# Designing an antibody Fv against the penicillinase repressor

The target is the penicillinase repressor from Bombilactobacillus.

Target sequence: MKRLTRRETDIMHVLWNATEALSARDIAQANPEISQNTIQSLIKKLLDENFIKVDGFKSTGTIYTRKFVPNISEQEYFFTTVSKKSFQKYLTAFITDNNNARELQDLKTKVNKRLKELQ

Starting heavy (HC) and light (LC) chains, each numbered sequentially: VH: QVQLVQSGGGLVQPGGSLRVSCAASGFTFTNYLMDWVRQAPGKGFEWVGRSIGPNDDTTTEYAASVRGRFTISRHTSEDLLYLELNTVKTEDTAVYFCARIPDPPDDEEDIVAYLDIWGQGTMVTVSS VL: DIQMTQSPSSVSASVGDRVIITCRASQGISNYLAWYQQKPGRAPRLLIYDASSLQSGVPSRFSGRGSGTEFTLTINSLQPEDFATYYCQQANNKSLTFGGGTKVEIK

Computed backbone of the complex, before any changes:
């Protein structure tokens, strides 16, 4: 899995947070700092690399426009770019340096629930 | 390599039924609008219909000459496009082509129904 | 439906000739016009889209012009592989229509 550029990540965040498939125009409106031509170029790269897919078409009379959805979840992308070893290291640091007892108790509850499921 | 490979076809009696298949390869099939177009022997082309959606329950459009008799469908897990010809007439005798409508140019959003990749064609003959 | 009238229906030409094919729409279609080449027993090949844009892999001796109702395909310096039938197609509405074709034959 290739690492996304900053601009590609900005587009993916718009799509990951959307409740419906978005057109290139919708994506551009959510990223006004990026030109329309650049949006189209980035969408092509994301399609070619299978980060996004077409999930329907918007018809405006005789013309169609594509609508896009993520093909990979934000969580799936995170775990393709961060090794299991690195993640465990960060998780350990998060726990060790965390002074929020409620947050730690919530994590403990989730771990225990998962351990019970594996029995 | 991007290609469309067709199968099916042949001889059918008037009032009968027949299916033509179109297999896509070398591109992400579900990202594209797909058309059926036919060419009667020695004649020009007539548009038959369009599969619009990316899934098996796709919206379709039909030419008036075939509406209610022909059905376009997809089997997206196998990258297959189908044309089912029902209640056929002698006027339906033609070579049937599947074709792809391409993505818009890089700096455009709008899809215009040009046909950039065509299958090799499948002859359907309706004869008593 | 938008009616597409193509002329001439056939032309006899020699290698090296300039060939001009005309397509007329029954109503305005902006620049939503394509040109196709078809050889006998073969599927068509897209040559020109958006009236004047050359499809990838198509030789530059092919060119298209026009907008509205009148369009032309020009073949500069005809080559042996260009003997074929040519069709225009409008894409101004969902119901595509094609011209009747122009057969380019060897003289």
């Amino acid at each position: 899995m290739k690492r996304l550029t900053r601009r590609e990540t900005d587009i993916m965040h718009v799509l990951w947070n959307a409740t419906e498939a978005l057109s290139a125009r919708d994506i551009a409106q959510a990223n006004p700092e990026i030109s329309q031509n650049t949006i189209q170029s980035l969408i092509k790269k994301l399609l070619d690399e299978n980060f996004i897919k077409v999930d329907g078409f918007k018809s405006t009379g005789t013309i169609y426009t594509r609508k896009f959805v993520p093909n990979i979840s934000e969580q799936e992308y995170f775990f393709t770019t961060v090794s299991k070893k690195s993640f465990q290291k960060y998780l350990t640091a998060f726990i060790t340096d965390n002074n929020n007892a409620r947050e730690l108790q919530d994590l403990k509850t989730k771990v225990n629930k998962r351990l019970k499921e594996l029995q | 390599q991007v290609q469309l490979v067709q199968s099916g076809g042949g001889l059918v009696q008037p009032g009968g039924s027949l299916r033509v298949s179109c297999a896509a390869s070398g591109f992400t099939f579900t990202n594209y609008l797909m058309d059926w177009v036919r060419q009667a022997p020695g004649k020009g082309f007539e548009w038959v219909g369009r599969s619009i959606g990316p899934n098996d329950d796709t919206t379709t459009e039909y030419a008036a000459s075939v509406r209610g008799r022909f059905t376009i469908s997809r089997h997206t897990s196998e990258d297959l496009l189908y044309l089912e010809l029902n209640t056929v007439k002698t006027e339906d005798t033609a070579v049937y082509f599947c074709a792809r409508i391409p993505d818009p140019p890089d700096d455009e959003e709008d899809i215009v129904a040009y046909l950039d990749i065509w299958g090799q064609g499948t002859m359907v003959t309706v004869s008593s | 439906d938008i009616q597409m009238t193509q002329s001439p229906s056939s032309v006899s030409a020699s290698v090296g000739d300039r060939v001009i094919i005309t397509c007329r729409a029954s109503q305005g279609i902006s620049n939503y016009l394509a040109w196709y080449q078809q050889k006998p027993g073969r599927a068509p090949r897209l040559l020109i889209y958006d009236a004047s844009s050359l499809q990838s892999g198509v030789p530059s001796r092919f060119s298209g012009r026009g907008s509205g109702t009148e369009f032309t395909l020009t073949i500069n310096s005809l080559q042996p592989e260009d003997f074929a039938t040519y069709y225009c197609q409008q894409a101004n509405n969902k119901s595509l229509t094609f011209g009747g074709g122009t057969k380019v034959e060897i003289k």

Every structure and binding effect described here is a computational prediction, not a measurement.

## Round 1: HC Leu33 and Asp106

Is it true that HC Leu33→Tyr with HC Asp106→Ser would leave binding unaffected?

Result: No, predicted binding drops sharply.

In the starting design, Leu33 in CDR-H1 rests against target Phe57 and Tyr64, while Asp106 in CDR-H3 grazes target Gln40 and Lys44. The variant cannot be placed reliably, and this round cannot separate the two swaps. The template, meaning the best design so far, remains the starting one.

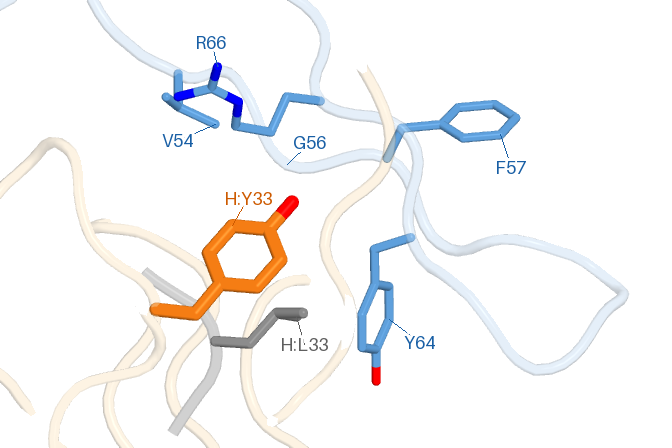
HC Leu33→Tyr near target Phe57 and Tyr64, with the old side chain gray, the new one orange and target residues blue. Only one of the repeated predictions is pictured each time, with dashes for its possible hydrogen bonds; the text counts only contacts that most of the models share.

## Round 2: HC Ile52

Does HC Ile52→Pro make a better or a worse binder?

Result: Neither; predicted binding stays comparable.

Ile52 in CDR-H2 lies against target Phe57 and Tyr64, whereas proline only brushes Phe57. That packing appears dispensable, but the template keeps isoleucine.

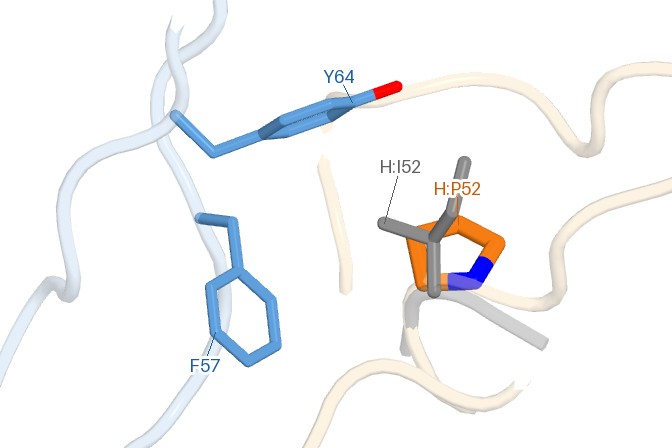
HC Ile52→Pro beside target Phe57 and Tyr64.

## Round 3: HC Leu33

What would you expect HC Leu33→Phe to do to binding strength, if anything?

Result: It is predicted to weaken binding greatly.

Again, no trustworthy pose emerges. Phenylalanine is hydrophobic like leucine, so the likely problem is fitting a larger, rigid ring against target Phe57 and Tyr64. Such crowding could also explain round 1. Leucine stays.

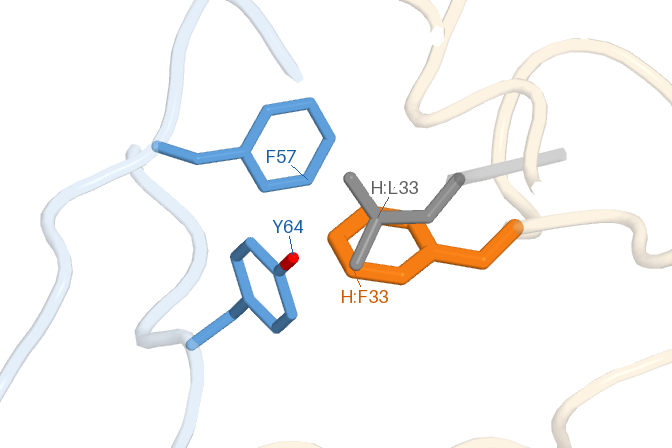
HC Leu33→Phe beside target Phe57 and Tyr64.

## Round 4: HC Gly53 and LC Asn93

Would HC Gly53→Asn with LC Asn93→Ser leave binding unchanged?

Result: No, predicted binding rises.

Gly53 in CDR-H2 has no stable contact, but asparagine hydrogen-bonds to the backbone of target Phe57. In CDR-L3, position 93 skims target Thr62 before and after, while LC Asn92 loses its backbone hydrogen bond to that threonine. The new bond to the target's strand is a plausible reason for the gain, though neither swap is tested alone. Both enter the template.

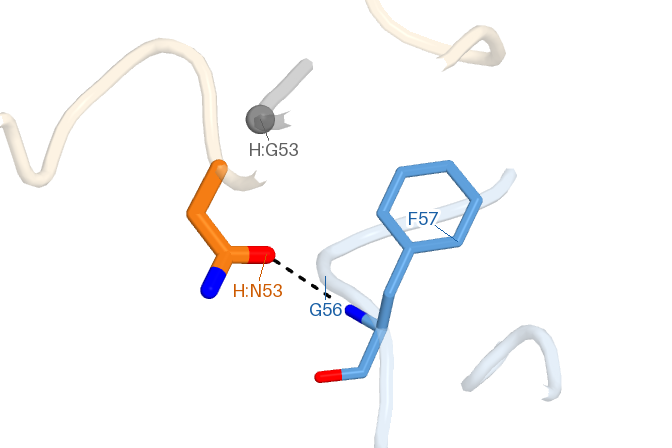
HC Gly53→Asn near target Gly56 and Phe57.

## Round 5: HC Asp107

Can you judge whether HC Asp107→Leu improves or worsens the binder?

Result: It does neither in the prediction.

Asp107 in CDR-H3 only grazes target Asn37 and Gln40. Leucine does likewise and also brushes Ser41. These polar neighbours seem to offer little to a hydrophobic side chain, and the template is unchanged.

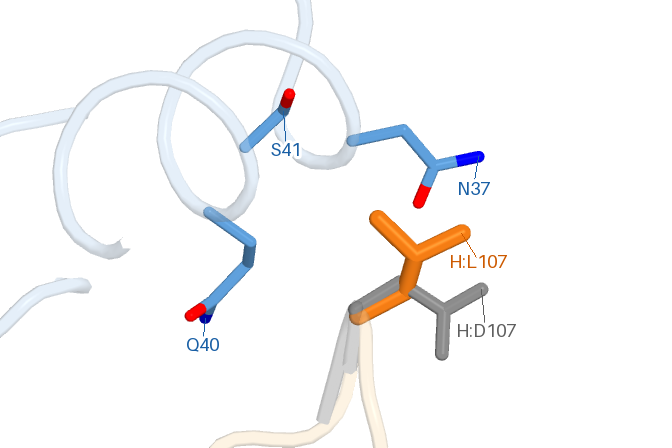
HC Asp107→Leu near target Asn37, Gln40 and Ser41.

## Round 6: HC Arg50

What effect, if any, should HC Arg50→Pro have on binding?

Result: Weaker binding is predicted.

Arg50 in CDR-H2 lies along target Tyr64 and hydrogen-bonds to it, while proline hardly reaches it. HC Glu109 also loses its salt bridge to target Arg25, and LC Tyr32 its packing with target Ile63, although LC Lys94 gains a hydrogen bond to target Ser59. Proline probably removes a useful contact and may distort the strand it sits in. Arginine stays.

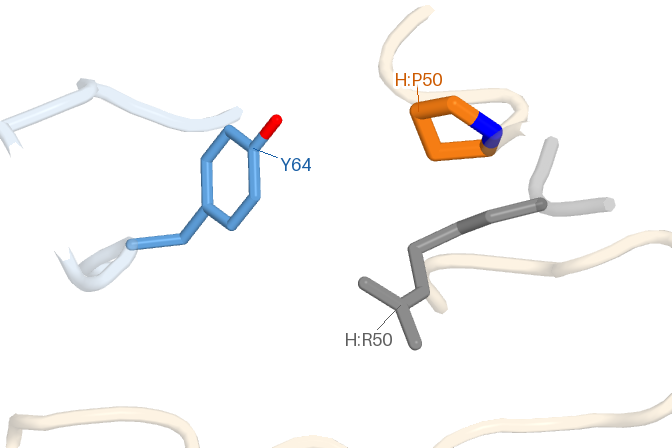
HC Arg50→Pro beside target Tyr64.

## Round 7: HC Asp103

Is it true that HC Asp103→Glu would leave binding unaffected?

Result: Yes, predicted binding is essentially unaffected.

Asp103 in CDR-H3 forms a salt bridge with target Arg66. The longer glutamate keeps it and reaches target Lys44 too, perhaps gaining little because exposed charges are already well solvated. The template retains aspartate.

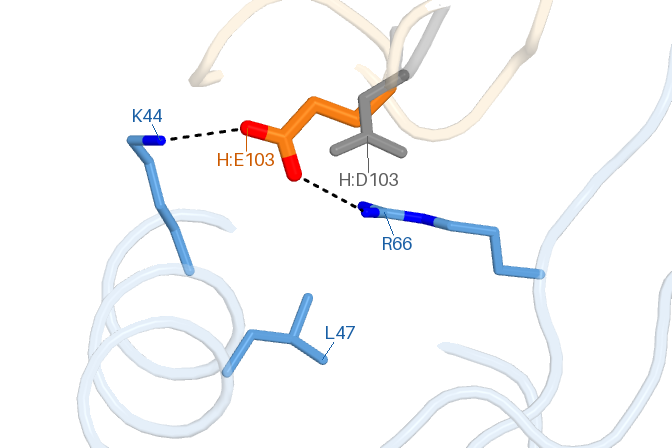
HC Asp103→Glu near target Lys44 and Arg66.

## Round 8: HC Asn31

Does HC Asn31→Tyr give a better or a worse binder?

Result: A better binder, by prediction.

Asn31 in CDR-H1 touches target Val54 and hydrogen-bonds to its backbone. Tyrosine gives up that bond but spreads across target Lys53 and Val54. A ring can cover both valine and the hydrocarbon stem of lysine, which probably outweighs the lost bond. Tyr31 joins the template.

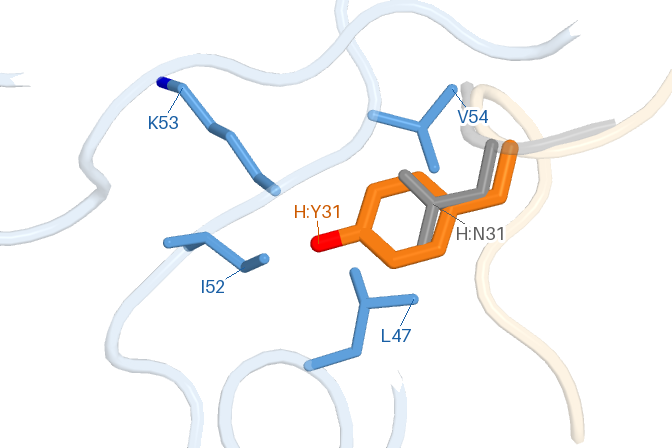
HC Asn31→Tyr near target Lys53 and Val54.

## Round 9: HC Tyr32

How would you expect HC Tyr32→Ile to affect binding, if at all?

Result: It is predicted to weaken it.

Either side chain at this CDR-H1 position only brushes target Phe57, so direct contacts do not explain the drop. HC Ile52 gains packing with Phe57 and HC Asp103 with target Arg66, but HC Asn53 loses its hydrogen bond to Phe57's backbone. Tyr32 may support the neighbouring loops, and it stays.

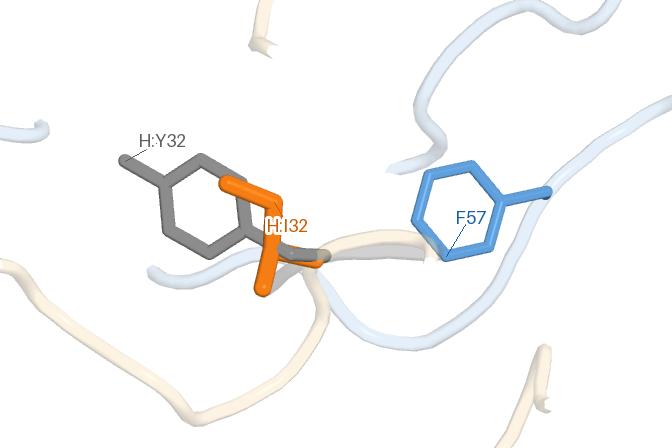
HC Tyr32→Ile near target Phe57.

## Round 10: HC Asp107

With HC Tyr31 in the template, would HC Asp107→Leu leave binding unaffected?

Result: No, predicted binding falls steeply.

Aspartate just touches target Gln40, whereas leucine now presses against Gln40, Ile43 and Lys44 in the target's helix. HC Pro104, Asp106 and Glu109 lose their packing with target Arg66, Lys44 and Ala24, respectively. HC Glu108 takes up contacts with target Ala24 and Arg25, and HC Tyr31's backbone hydrogen-bonds to Arg66.

Leucine seems to draw CDR-H3 into a poorer arrangement, though the contacts do not show why round 5 escapes this. Aspartate stays.

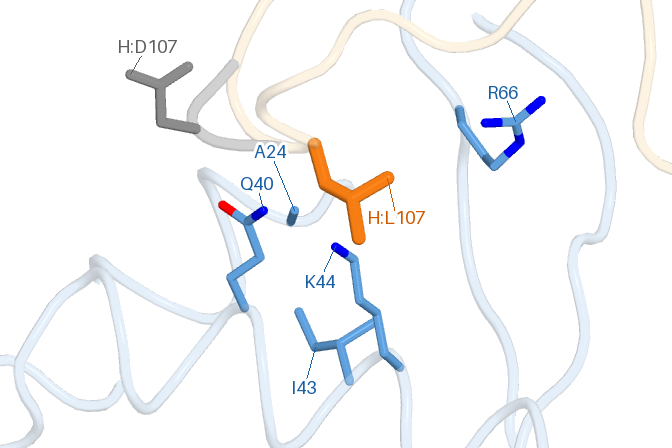
HC Asp107→Leu near target Gln40, Ile43 and Lys44, with the old binder laid onto the new pose.

## Round 11: HC Tyr31

Would you rate the binder better or worse after HC Tyr31→Trp?

Result: Neither; it is predicted to be comparable.

Tryptophan covers target Lys53 and Val54 as tyrosine does, and extends to target Leu47. Either ring appears to suit this patch, with no clear reward for extra size. The template keeps tyrosine.

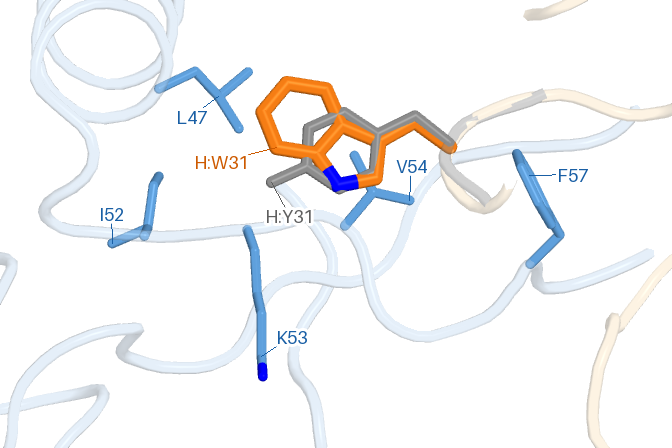
HC Tyr31→Trp near target Leu47, Lys53 and Val54.

## Round 12: HC Asp103

What, if anything, would HC Asp103→Ser do to binding strength?

Result: Probably nothing, the prediction says.

Small, uncharged serine gives up the salt bridge and scarcely meets target Arg66. Together with round 7, this suggests that charge pairing here contributes little. The template is unchanged.

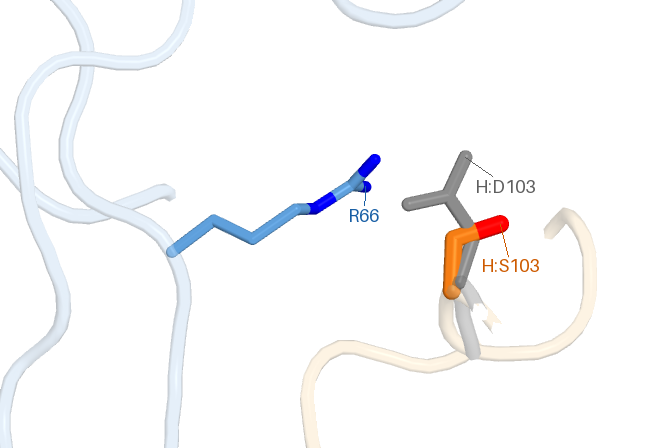
HC Asp103→Ser beside target Arg66.

## Round 13: HC Glu109

Is it true that HC Glu109→Tyr would make no difference to binding?

Result: Yes, predicted binding is about the same.

Glu109 in CDR-H3 nestles against target Ala24, Arg25 and Thr65 and hydrogen-bonds to Arg25's backbone. Tyrosine lacks that bond but packs with target Ala24, Arg25, Gln36 and Gln40, and its backbone bonds to Thr65. HC Glu108 gains a backbone hydrogen bond to Gln40, while HC Pro104 and Asp106 lose packing with target Arg66 and Lys44. Gains and losses seem to cancel, and glutamate stays.

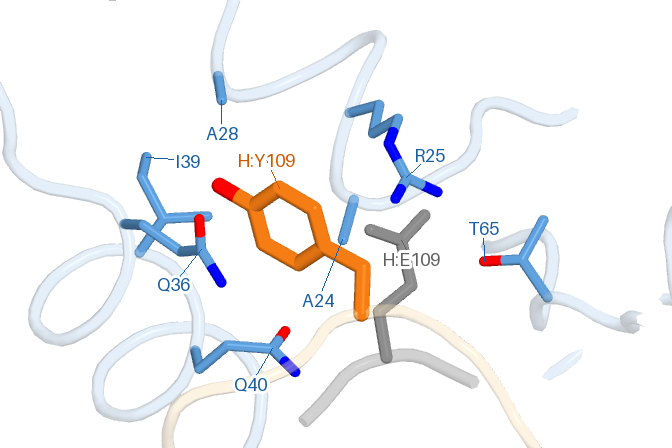
HC Glu109→Tyr near target Ala24, Arg25, Gln36, Gln40 and Thr65.

## Round 14: HC Ile111

Does HC Ile111→Phe turn this into a better or a worse binder?

Result: The prediction is a better binder.

Ile111 in CDR-H3 packs with target Phe57, Tyr64 and Arg66. Phenylalanine trades Arg66 for Thr65, keeping both aromatic partners and the backbone-to-backbone hydrogen bond with Tyr64.

Nearby, HC Val112 now packs with target Ile63 in place of LC Tyr32, HC Glu109 exchanges packing with Thr65 for a backbone hydrogen bond, and HC Arg50 stops packing against Tyr64. The ring probably fills the aromatic patch more fully than isoleucine. Phe111 enters the template.

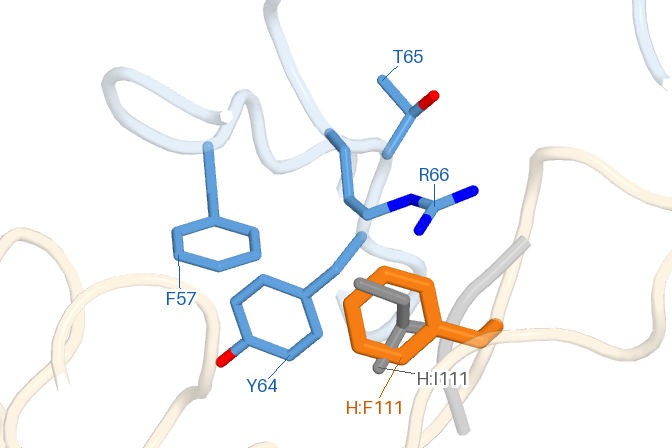
HC Ile111→Phe among target Phe57, Tyr64, Thr65 and Arg66.

## Round 15: HC Asp103

With HC Phe111 in place, what would you expect from HC Asp103→Glu?

Result: No appreciable change in binding is predicted.

Both acids form a salt bridge with target Arg66, and glutamate makes none with Lys44 this time. Extra length again seems to add nothing, so aspartate stays.

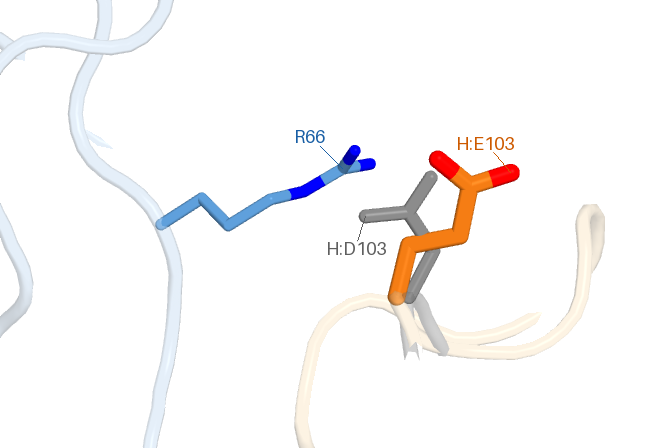
HC Asp103→Glu beside target Arg66.

## The overall best design

The round 14 template is the best, carrying HC Asn31→Tyr, HC Gly53→Asn, HC Ile111→Phe and LC Asn93→Ser. It is predicted to bind far better than the starting design, with moderate confidence in the modelled interface.

Final sequences: VH: QVQLVQSGGGLVQPGGSLRVSCAASGFTFTYYLMDWVRQAPGKGFEWVGRSINPNDDTTTEYAASVRGRFTISRHTSEDLLYLELNTVKTEDTAVYFCARIPDPPDDEEDFVAYLDIWGQGTMVTVSS VL: DIQMTQSPSSVSASVGDRVIITCRASQGISNYLAWYQQKPGRAPRLLIYDASSLQSGVPSRFSGRGSGTEFTLTINSLQPEDFATYYCQQANSKSLTFGGGTKVEIK

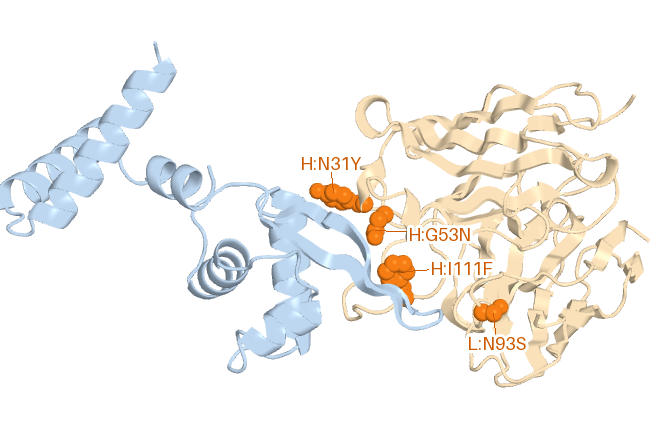
The whole final complex, with the target pale blue, the binder pale orange and side chains that differ from the start as orange spheres.

## What this target wants from a binder

The predictions favor a heavy-chain interface centred on target Phe57 and Tyr64. Around these rings they favor leucine at HC 33, phenylalanine at HC 111 with its backbone bonded to Tyr64, and a hydrogen-bonding arginine at HC 50. HC Asn53 adds a bond to Phe57's backbone, though its benefit is seen only together with LC Ser93. Target Lys53 and Val54 suit an aromatic at HC 31, either tyrosine or tryptophan.

CDR-H3 also covers target Ile63 through HC Asp110 and Val112, and meets target Arg25 and Arg66 with acidic side chains. Those charges are not all needed: the predictions tolerate serine at HC 103 and tyrosine at HC 109.

They disfavor aromatic rings at HC 33, proline at HC 50 (though it is tolerated at HC 52) and isoleucine at HC 32. Leucine at HC 107 is also best avoided, being neutral in one template and very costly in another.